# Nanobody substitutions at the surface of an anti-sigma factor antagonist

A binder at this site on a Micromonosporaceae anti-sigma factor antagonist had to cover nonpolar helical side chains while accommodating the serines, backbone groups and charges among them. Burying the former is generally favorable, whereas burying the latter without a partner is costly. Every effect on binding described here, like every structure, came from computation and not from experiment.

Target sequence: MPDEIVTNLDRDAGTTTVALQGEVDVLTVDQVRVALEEALAVRPREIVVELRDLSFIDSTGLGALIFGFQRARDAGIRFRLAHPSRPVHQILMLSGLLEVVEVTL

Starting nanobody (VHH): EVQLVESGGGLVQPGRSLTLSCAASGFTVSIFNMGWYRQAPGKQRELVAAILGDLTVYADSVKGRFTISRDNAKNSIYLQMNSLRPEDTALYYCAAFEVSRRPEFYWGQGTQVTVSS

Predicted starting complex, target first:
Amino acid sequence: MPDEIVTNLDRDAGTTTVALQGEVDVLTVDQVRVALEEALAVRPREIVVELRDLSFIDSTGLGALIFGFQRARDAGIRFRLAHPSRPVHQILMLSGLLEVVEVTL
Amino acid sequence: EVQLVESGGGLVQPGRSLTLSCAASGFTVSIFNMGWYRQAPGKQRELVAAILGDLTVYADSVKGRFTISRDNAKNSIYLQMNSLRPEDTALYYCAAFEVSRRPEFYWGQGTQVTVSS
């Protein structure tokens, strides 16, 4: 069984938080997709993806995050990634995704 | 050895179209994340479009005008650029990268696109 990677710390009052932990890869990425779909369905003012406890993310996971960002943008929902690890932040920086998605350190 | 070779750049008039190609060798394009980046004089390199797994992402400035695609049989990616504008003038680079604990980026040498009347 894939490890549970979403703690899903949801908050009312316009902000929905999706917290990720452990490793996101092909075995676990569907949990991320489901959590983001649920967050979008709430129609909050803002979605925050908390990355502080995320130790690894592969290309499928990164794609899932960017897809969630694109859905949120099209719906007028603010979307940001919070507290990425140094390797994750480096990928966002080098790929130019820091200019696409809001990231809080 | 990983190699990326861009082609298809040139001088075009505003409103016209151009297709860039990037031929890859030394790896399989279906496995890596790949993208198109550009750098205009005096500016930093910026993302134009990328394929991340099975997702495509575009910079806002090109969305609706540019299309990235992948042809696994030719081990290549493409950038279809429609409705070109003078601000699209830049050196366009193909890149390949994997998201890992030690991320690595591979870059082509670039192909120049110049949009002027």
């Amino acid at each position: 069984m894939p490890d549970e990677i979403v703690t899903n710390l949801d908050r009312d009052a316009g902000t929905t938080t999706v917290a990720l932990q452990g490793e996101v890869d092909v075995l676990t990425v569907d949990q991320v997709r489901v959590a983001l779909e649920e967050a979008l369905a709430v129609r909050p003012r803002e979605i925050v993806v908390e990355l502080r406890d995320l130790s690894f993310i592969d290309s499928t996971g990164l794609g899932a995050l960017i897809f969630g960002f694109q859905r949120a943008r099209d719906a007028g929902i603010r979307f940001r990634l919070a507290h990425p690890s140094r390797p994750v932040h480096q990928i966002l920086m080098l790929s130019g995704l820091l200019e696409v998605v809001e990231v809080t350190l | 050895e990983v190699q990326l070779v861009e082609s298809g750049g040139g001088l075009v008039q505003p409103g016209r179209s151009l297709t860039l190609s990037c031929a890859a060798s030394g790896f399989t394009v279906s496995i890596f994340n790949m993208g198109w980046y550009r750098q205009a004089p005096g500016k930093q390199r910026e993302l134009v479009a990328a394929i991340l797994g099975d997702l495509t992402v575009y910079a806002d400035s090109v969305k609706g005008r540019f299309t990235i695609s992948r042809d696994n049989a030719k081990n290549s990616i493409y950038l279809q650029m429609n409705s070109l504008r003078p601000e699209d003038t830049a050196l366009y680079y193909c890149a390949a990268f994997e998201v890992s604990r030690r991320p690595e980026f591979y870059w082509g040498q670039g192909t120049q696109v110049t949009v002027s009347s």

Numbering ran sequentially along each chain, without an antibody scheme. Each round compared one binder substitution with the parent sequence, meaning the best design up to that point.

## CDR3 and the target surface around F56 and S95

In round 1, R101→G gave far looser predicted binding than the parent sequence. This CDR3 arginine had formed a salt bridge with target E23 and rested against target F56, a loop residue. Glycine has no side chain for either role and makes a loop more flexible, and the variant could not be placed reliably.

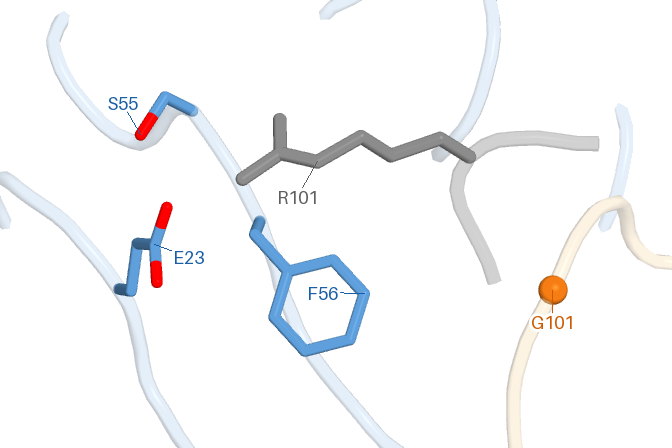
R101→G laid onto the parent's pose near target E23, S55 and F56, with the old side chain gray, the new residue orange and target residues blue. Here and below, any dashes link polar atoms that lie close in one sampled model; a bond that most other predictions lack is treated as absent in the text.

In round 2, modelled binding dropped sharply with F97→Y in CDR3. Phenylalanine had lain against S95 in a target helix, whereas the tyrosine variant had no dependable pose. The added hydroxyl may have lacked room or a hydrogen-bonding partner.

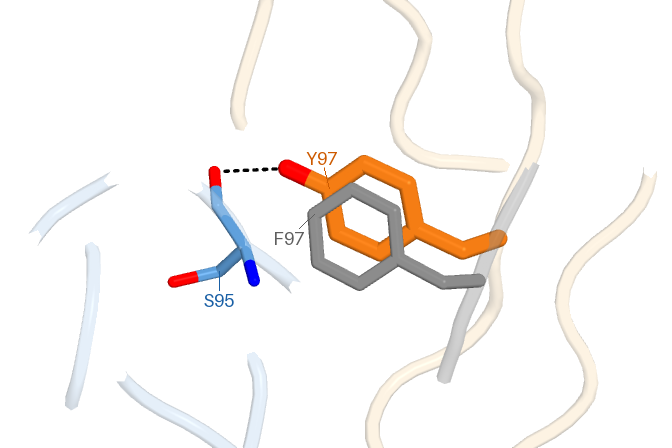
F97→Y beside target S95.

Carrying V99→Y, the round 3 nanobody was predicted to be a much weaker binder. This CDR3 valine had nestled among target D58, S59 and I91. No credible complex emerged with tyrosine, suggesting that the space was too confined for a ring.

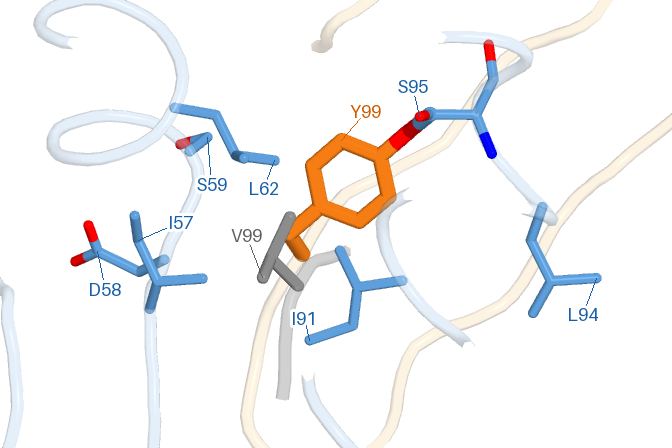
V99→Y among target residues including D58, S59, L62 and I91.

Round 4, F97→L, yielded far looser computed binding. Leucine kept the nonpolar character of the ring that had met target S95, but the binding geometry became uncertain. Hydrophobicity alone therefore seemed insufficient here.

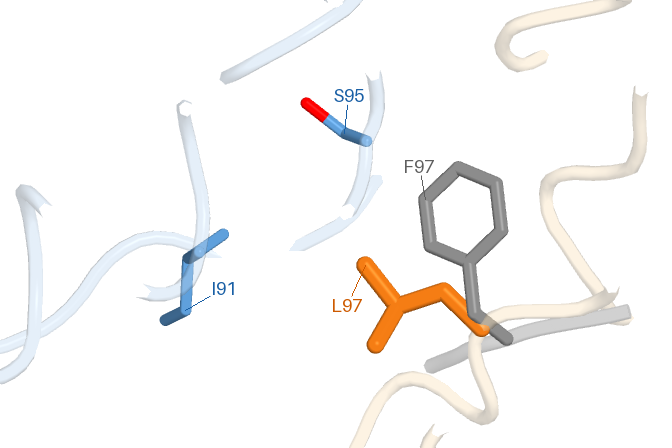
F97→L near target I91 and S95.

Predicted binding fell steeply with V99→Q in round 5, and the new contacts could not be assigned. A longer side chain ending in a polar amide probably fitted poorly where compact valine had met target D58, S59 and I91.

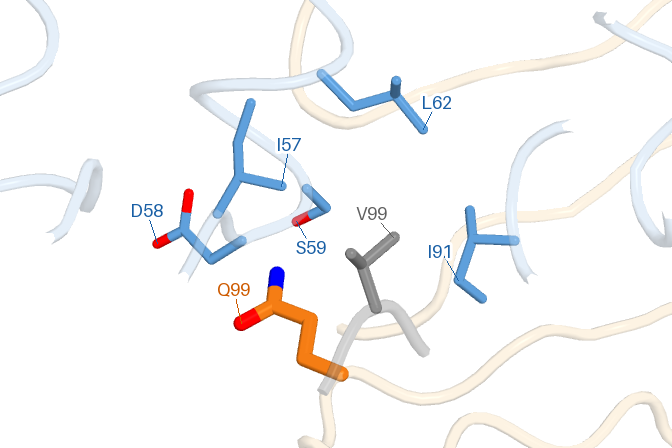
V99→Q laid onto the parent's pose, with target I57, D58, S59, L62 and I91.

## CDR2 and the target helix bearing I66

With L52→I in CDR2, the round 6 design was expected to bind more strongly, and it became the parent sequence. Leucine had contacted target I66, while isoleucine also reached target L62 and L97. Because the two residues are isomers, the gain was most plausibly one of shape, with branching nearer the backbone suiting this nonpolar patch.

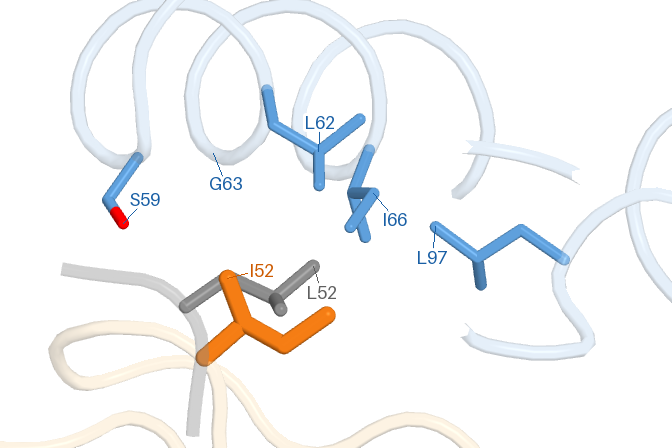
L52→I facing target residues including L62, I66 and L97.

## CDR3 and the target surface around S59 and I91

Round 7 applied R101→G to the new parent sequence and gave looser predicted binding. The salt bridge to target E23 disappeared, and glycine only grazed target F56. Hydrogen bonds that joined the binder's V99 backbone to target S59 in this parent were also lost, suggesting that the disturbance spread along the loop.

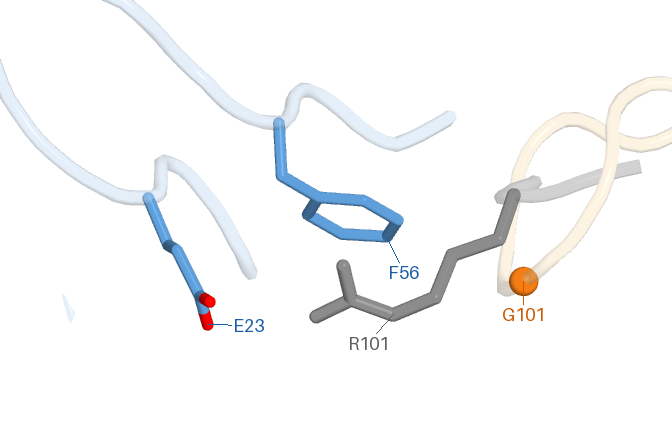
R101→G with target E23 and F56.

In round 8, computed binding declined greatly with F97→S. A small polar group replaced the ring that had covered target S95, and no trustworthy pose remained. Together with the tyrosine and leucine results, this implied a need for phenylalanine's particular shape, although its modest target contact did not explain such sensitivity.

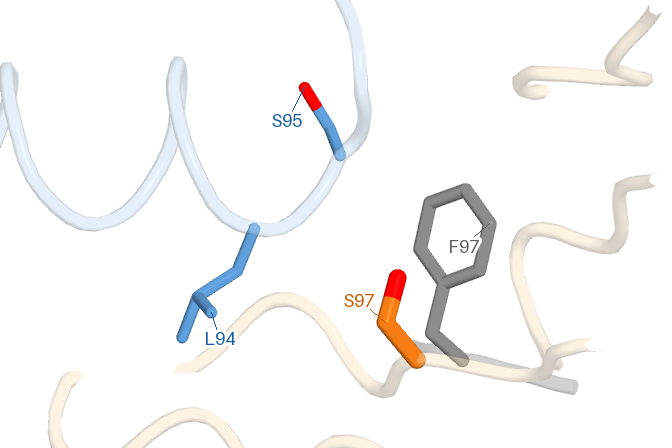
F97→S near target L94 and S95.

Carrying P103→E in CDR3, the round 9 variant was modelled as a weaker binder. Proline had leaned on target I91, whereas glutamate merely brushed target Q90, I91 and L94. A carboxylate was probably a poor match for this largely nonpolar stretch.

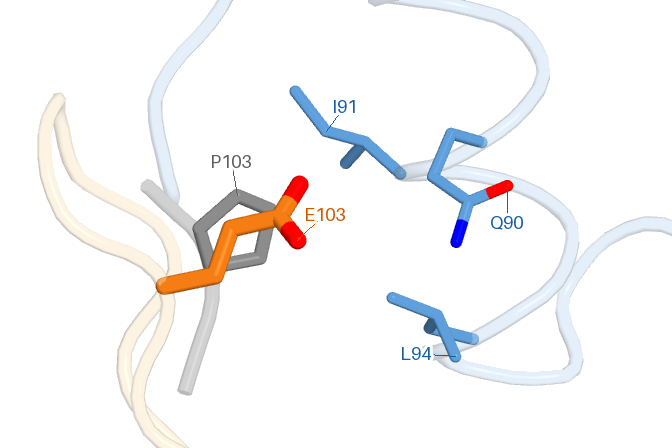
P103→E beside target Q90, I91 and L94.

Round 10, V99→S, produced much looser predicted binding and no reliable complex. Serine was presumably too small and polar to reproduce valine's fit against target D58, S59 and I91.

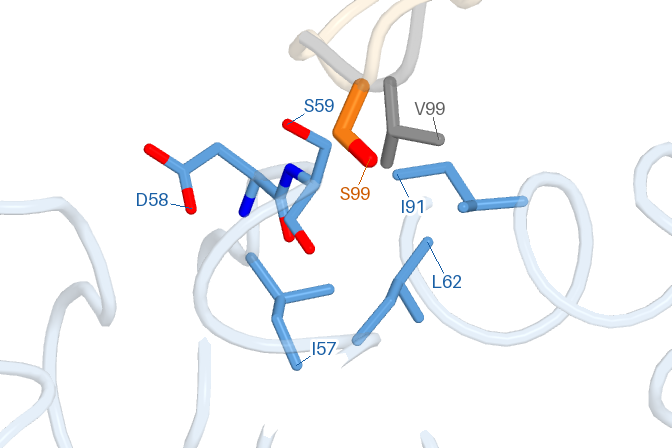
V99→S among target I57, D58, S59, L62 and I91.

Modelled binding stayed about level with V99→I in round 11, so valine was retained. Isoleucine preserved the contacts with target D58, S59 and I91 and the backbone hydrogen bonds to S59, and it also reached target L62. The position appeared to accept either β-branched aliphatic residue, with no clear benefit from the extra carbon.

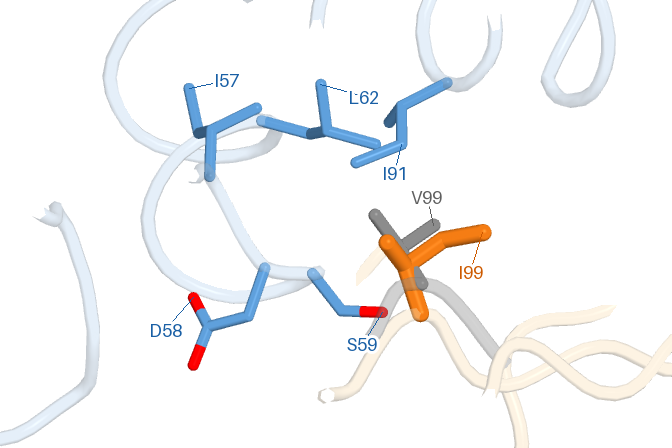
V99→I with target I57, D58, S59, L62 and I91.

Bearing V99→Y on the current parent sequence, the round 12 nanobody was predicted to bind far more weakly. Tyrosine lay against target D58, L62 and I91, but both the packing and the backbone hydrogen bonds with target S59 were gone. Its bulk may have pushed CDR3 out of position.

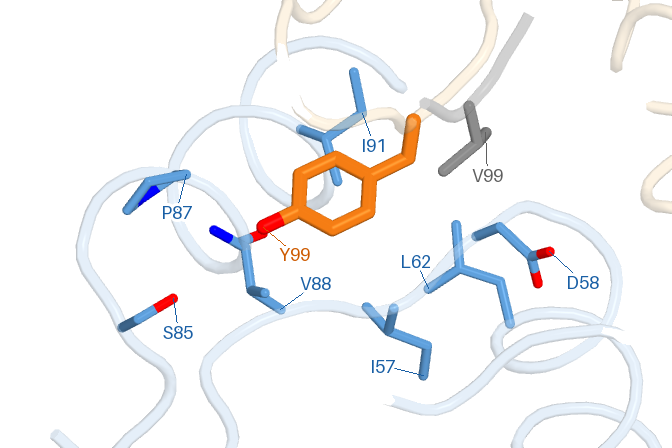
V99→Y among target residues including D58, L62, V88 and I91.

## CDR2 and the target surface around F67 and Q70

In round 13, L55→E in CDR2 gave tighter predicted binding and was carried forward. Glutamate kept leucine's contacts with target G63, I66 and F67 and added a salt bridge to target R33. Its methylene groups apparently supplied the packing while its carboxylate reached a complementary charge. Elsewhere, binder K63 came to rest against target R73, and the binder's V99 backbone lost its hydrogen bonds to target S59, which thus seemed dispensable.

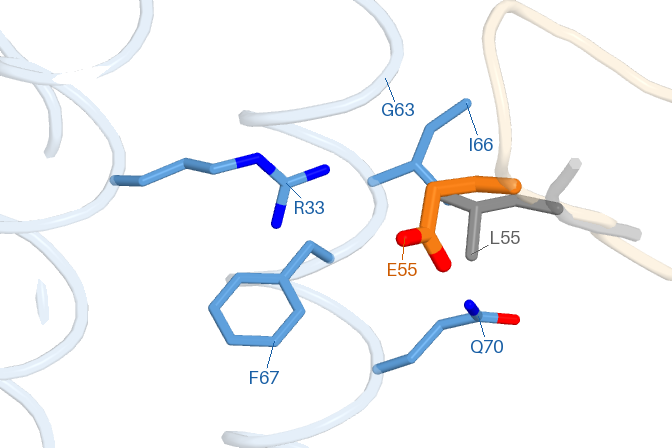
L55→E with target R33, G63, I66, F67 and Q70.

Computed binding was essentially unchanged by T56→N in round 14, and threonine stayed. Both residues hydrogen-bonded to target Q70 through the CDR2 backbone, which probably made the side chain less important. A hydrogen bond from the backbone of binder framework residue L47 to target E99 was lost without evident cost.

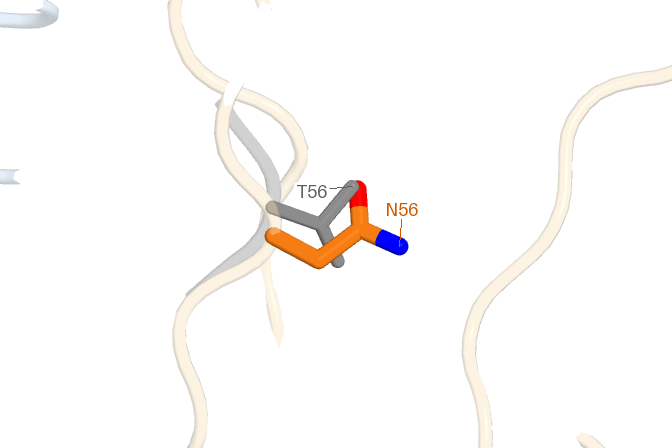
T56→N, with no target residue close enough to be drawn.

## CDR3 and CDR2 near target F56, R73 and L94

Carrying R101→Q, the round 15 variant was predicted to bind about as well as the parent sequence and was not adopted. Glutamine gave up the salt bridge to target E23 but still lay against target F56. Set beside the glycine results on earlier parents, this suggested that having a substantial side chain mattered more than its charge.

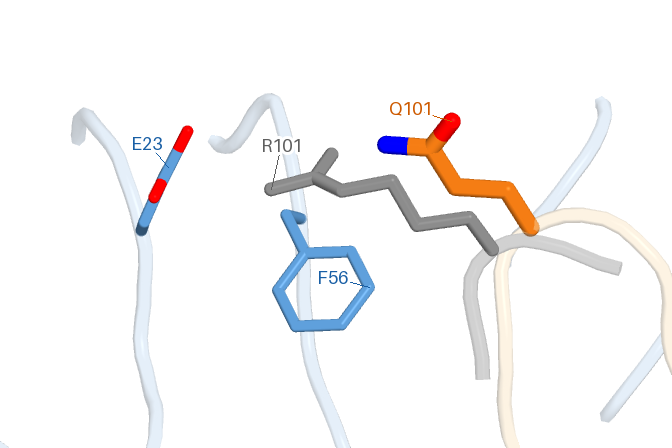
R101→Q near target E23 and F56.

Round 16, F105→V in CDR3, was practically indistinguishable from the parent sequence in modelled binding, and phenylalanine remained. Valine kept the contact with target L94 but not with S95, and binder framework residue Y37 lost its hydrogen bond and packing with target S95. New contacts from binder P103 to target Q90 and L94 may have compensated.

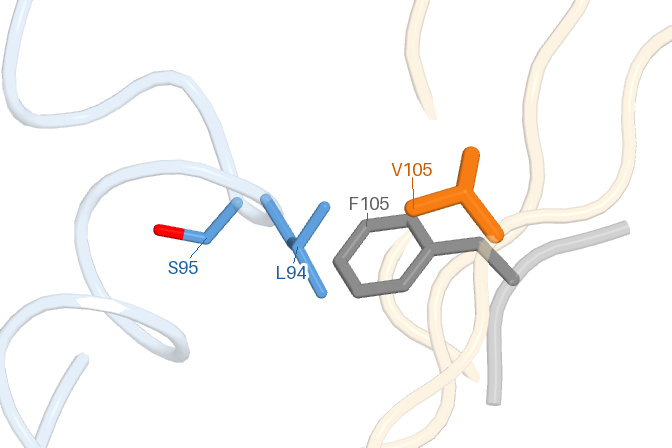
F105→V beside target L94 and S95.

Predicted binding held roughly steady with Y58→D in round 17, leaving the parent sequence unchanged. The CDR2 tyrosine had only skimmed target V100, whereas aspartate formed a salt bridge with target R73. The cost of desolvating the charges may have offset that gain. The hydrogen bond from the binder's L47 backbone to target E99 was also lost.

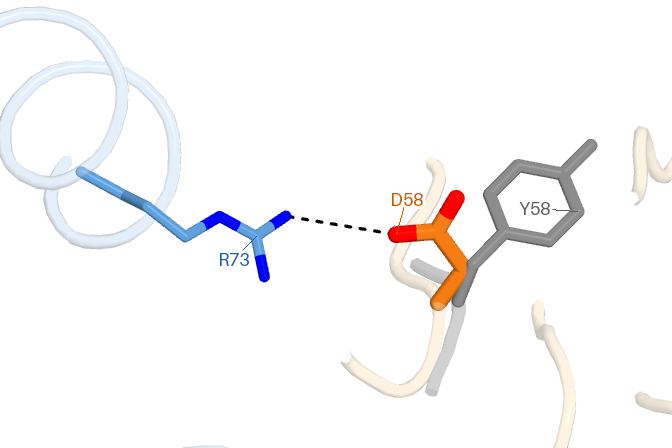
Y58→D beside target R73.

With P103→I, the round 18 nanobody was computed to be a stronger binder, and the substitution was kept. Proline had made only glancing contact with target I91 in this parent, while isoleucine settled against target I91, L94 and S95. Fuller coverage of that helical face apparently outweighed losses elsewhere: the hydrogen bond from the binder's L47 backbone to target E99, and the packing of binder I52 and F97 against target L97 and S95, respectively.

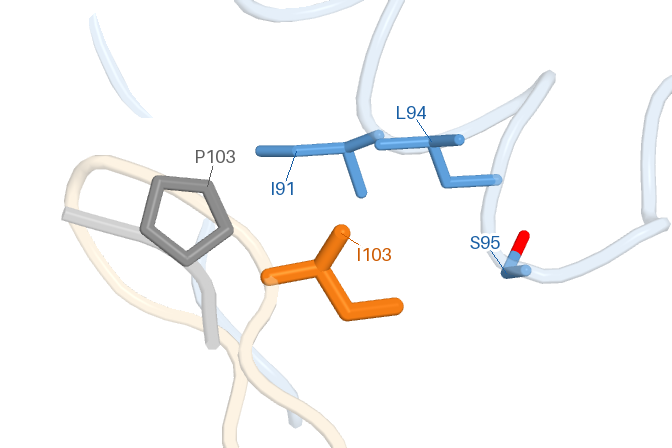
P103→I facing target I91, L94 and S95.

## The interface as a whole

The best design overall carried L52→I/L55→E/P103→I. Its predicted binding was far better than that of the starting nanobody, and its interface was modelled with confidence.

Final sequence: EVQLVESGGGLVQPGRSLTLSCAASGFTVSIFNMGWYRQAPGKQRELVAAIIGDETVYADSVKGRFTISRDNAKNSIYLQMNSLRPEDTALYYCAAFEVSRRIEFYWGQGTQVTVSS

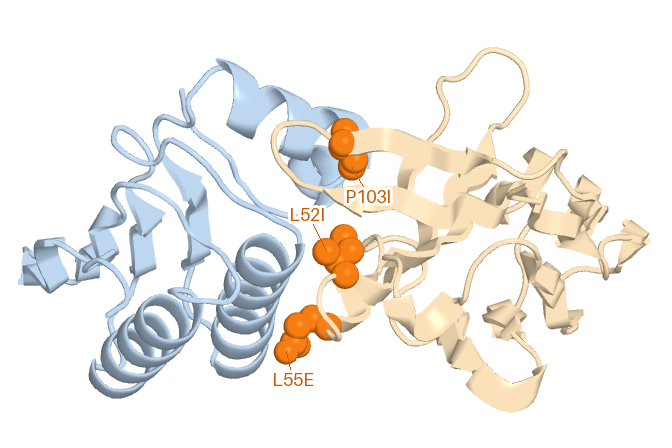
The final complex, with the target pale blue, the binder pale orange and the side chains from L52→I/L55→E/P103→I as orange spheres.

The predictions favored β-branched aliphatic side chains against the target's helices: isoleucine at binder position 52 for target L62 and I66, valine or isoleucine at 99 between target S59 and I91, and isoleucine at 103 for target I91, L94 and S95. At binder position 55 they favored glutamate, which combined packing with a salt bridge to target R33. The final model also included hydrogen bonds from binder N33, Y37 and the T56 backbone to target S59, S95 and Q70, respectively, and a salt bridge from binder D60 to target R73.

Within the binder, the predictions also favored keeping phenylalanine at 97 and arginine or glutamine at 101, although neither position was among the main final contacts. Positions 56, 58 and 105 tolerated the alternatives tried, and a new salt bridge did not by itself ensure a gain. The choices to avoid were tyrosine, leucine or serine at 97, an aromatic or polar residue at 99, glycine at 101 and glutamate at 103.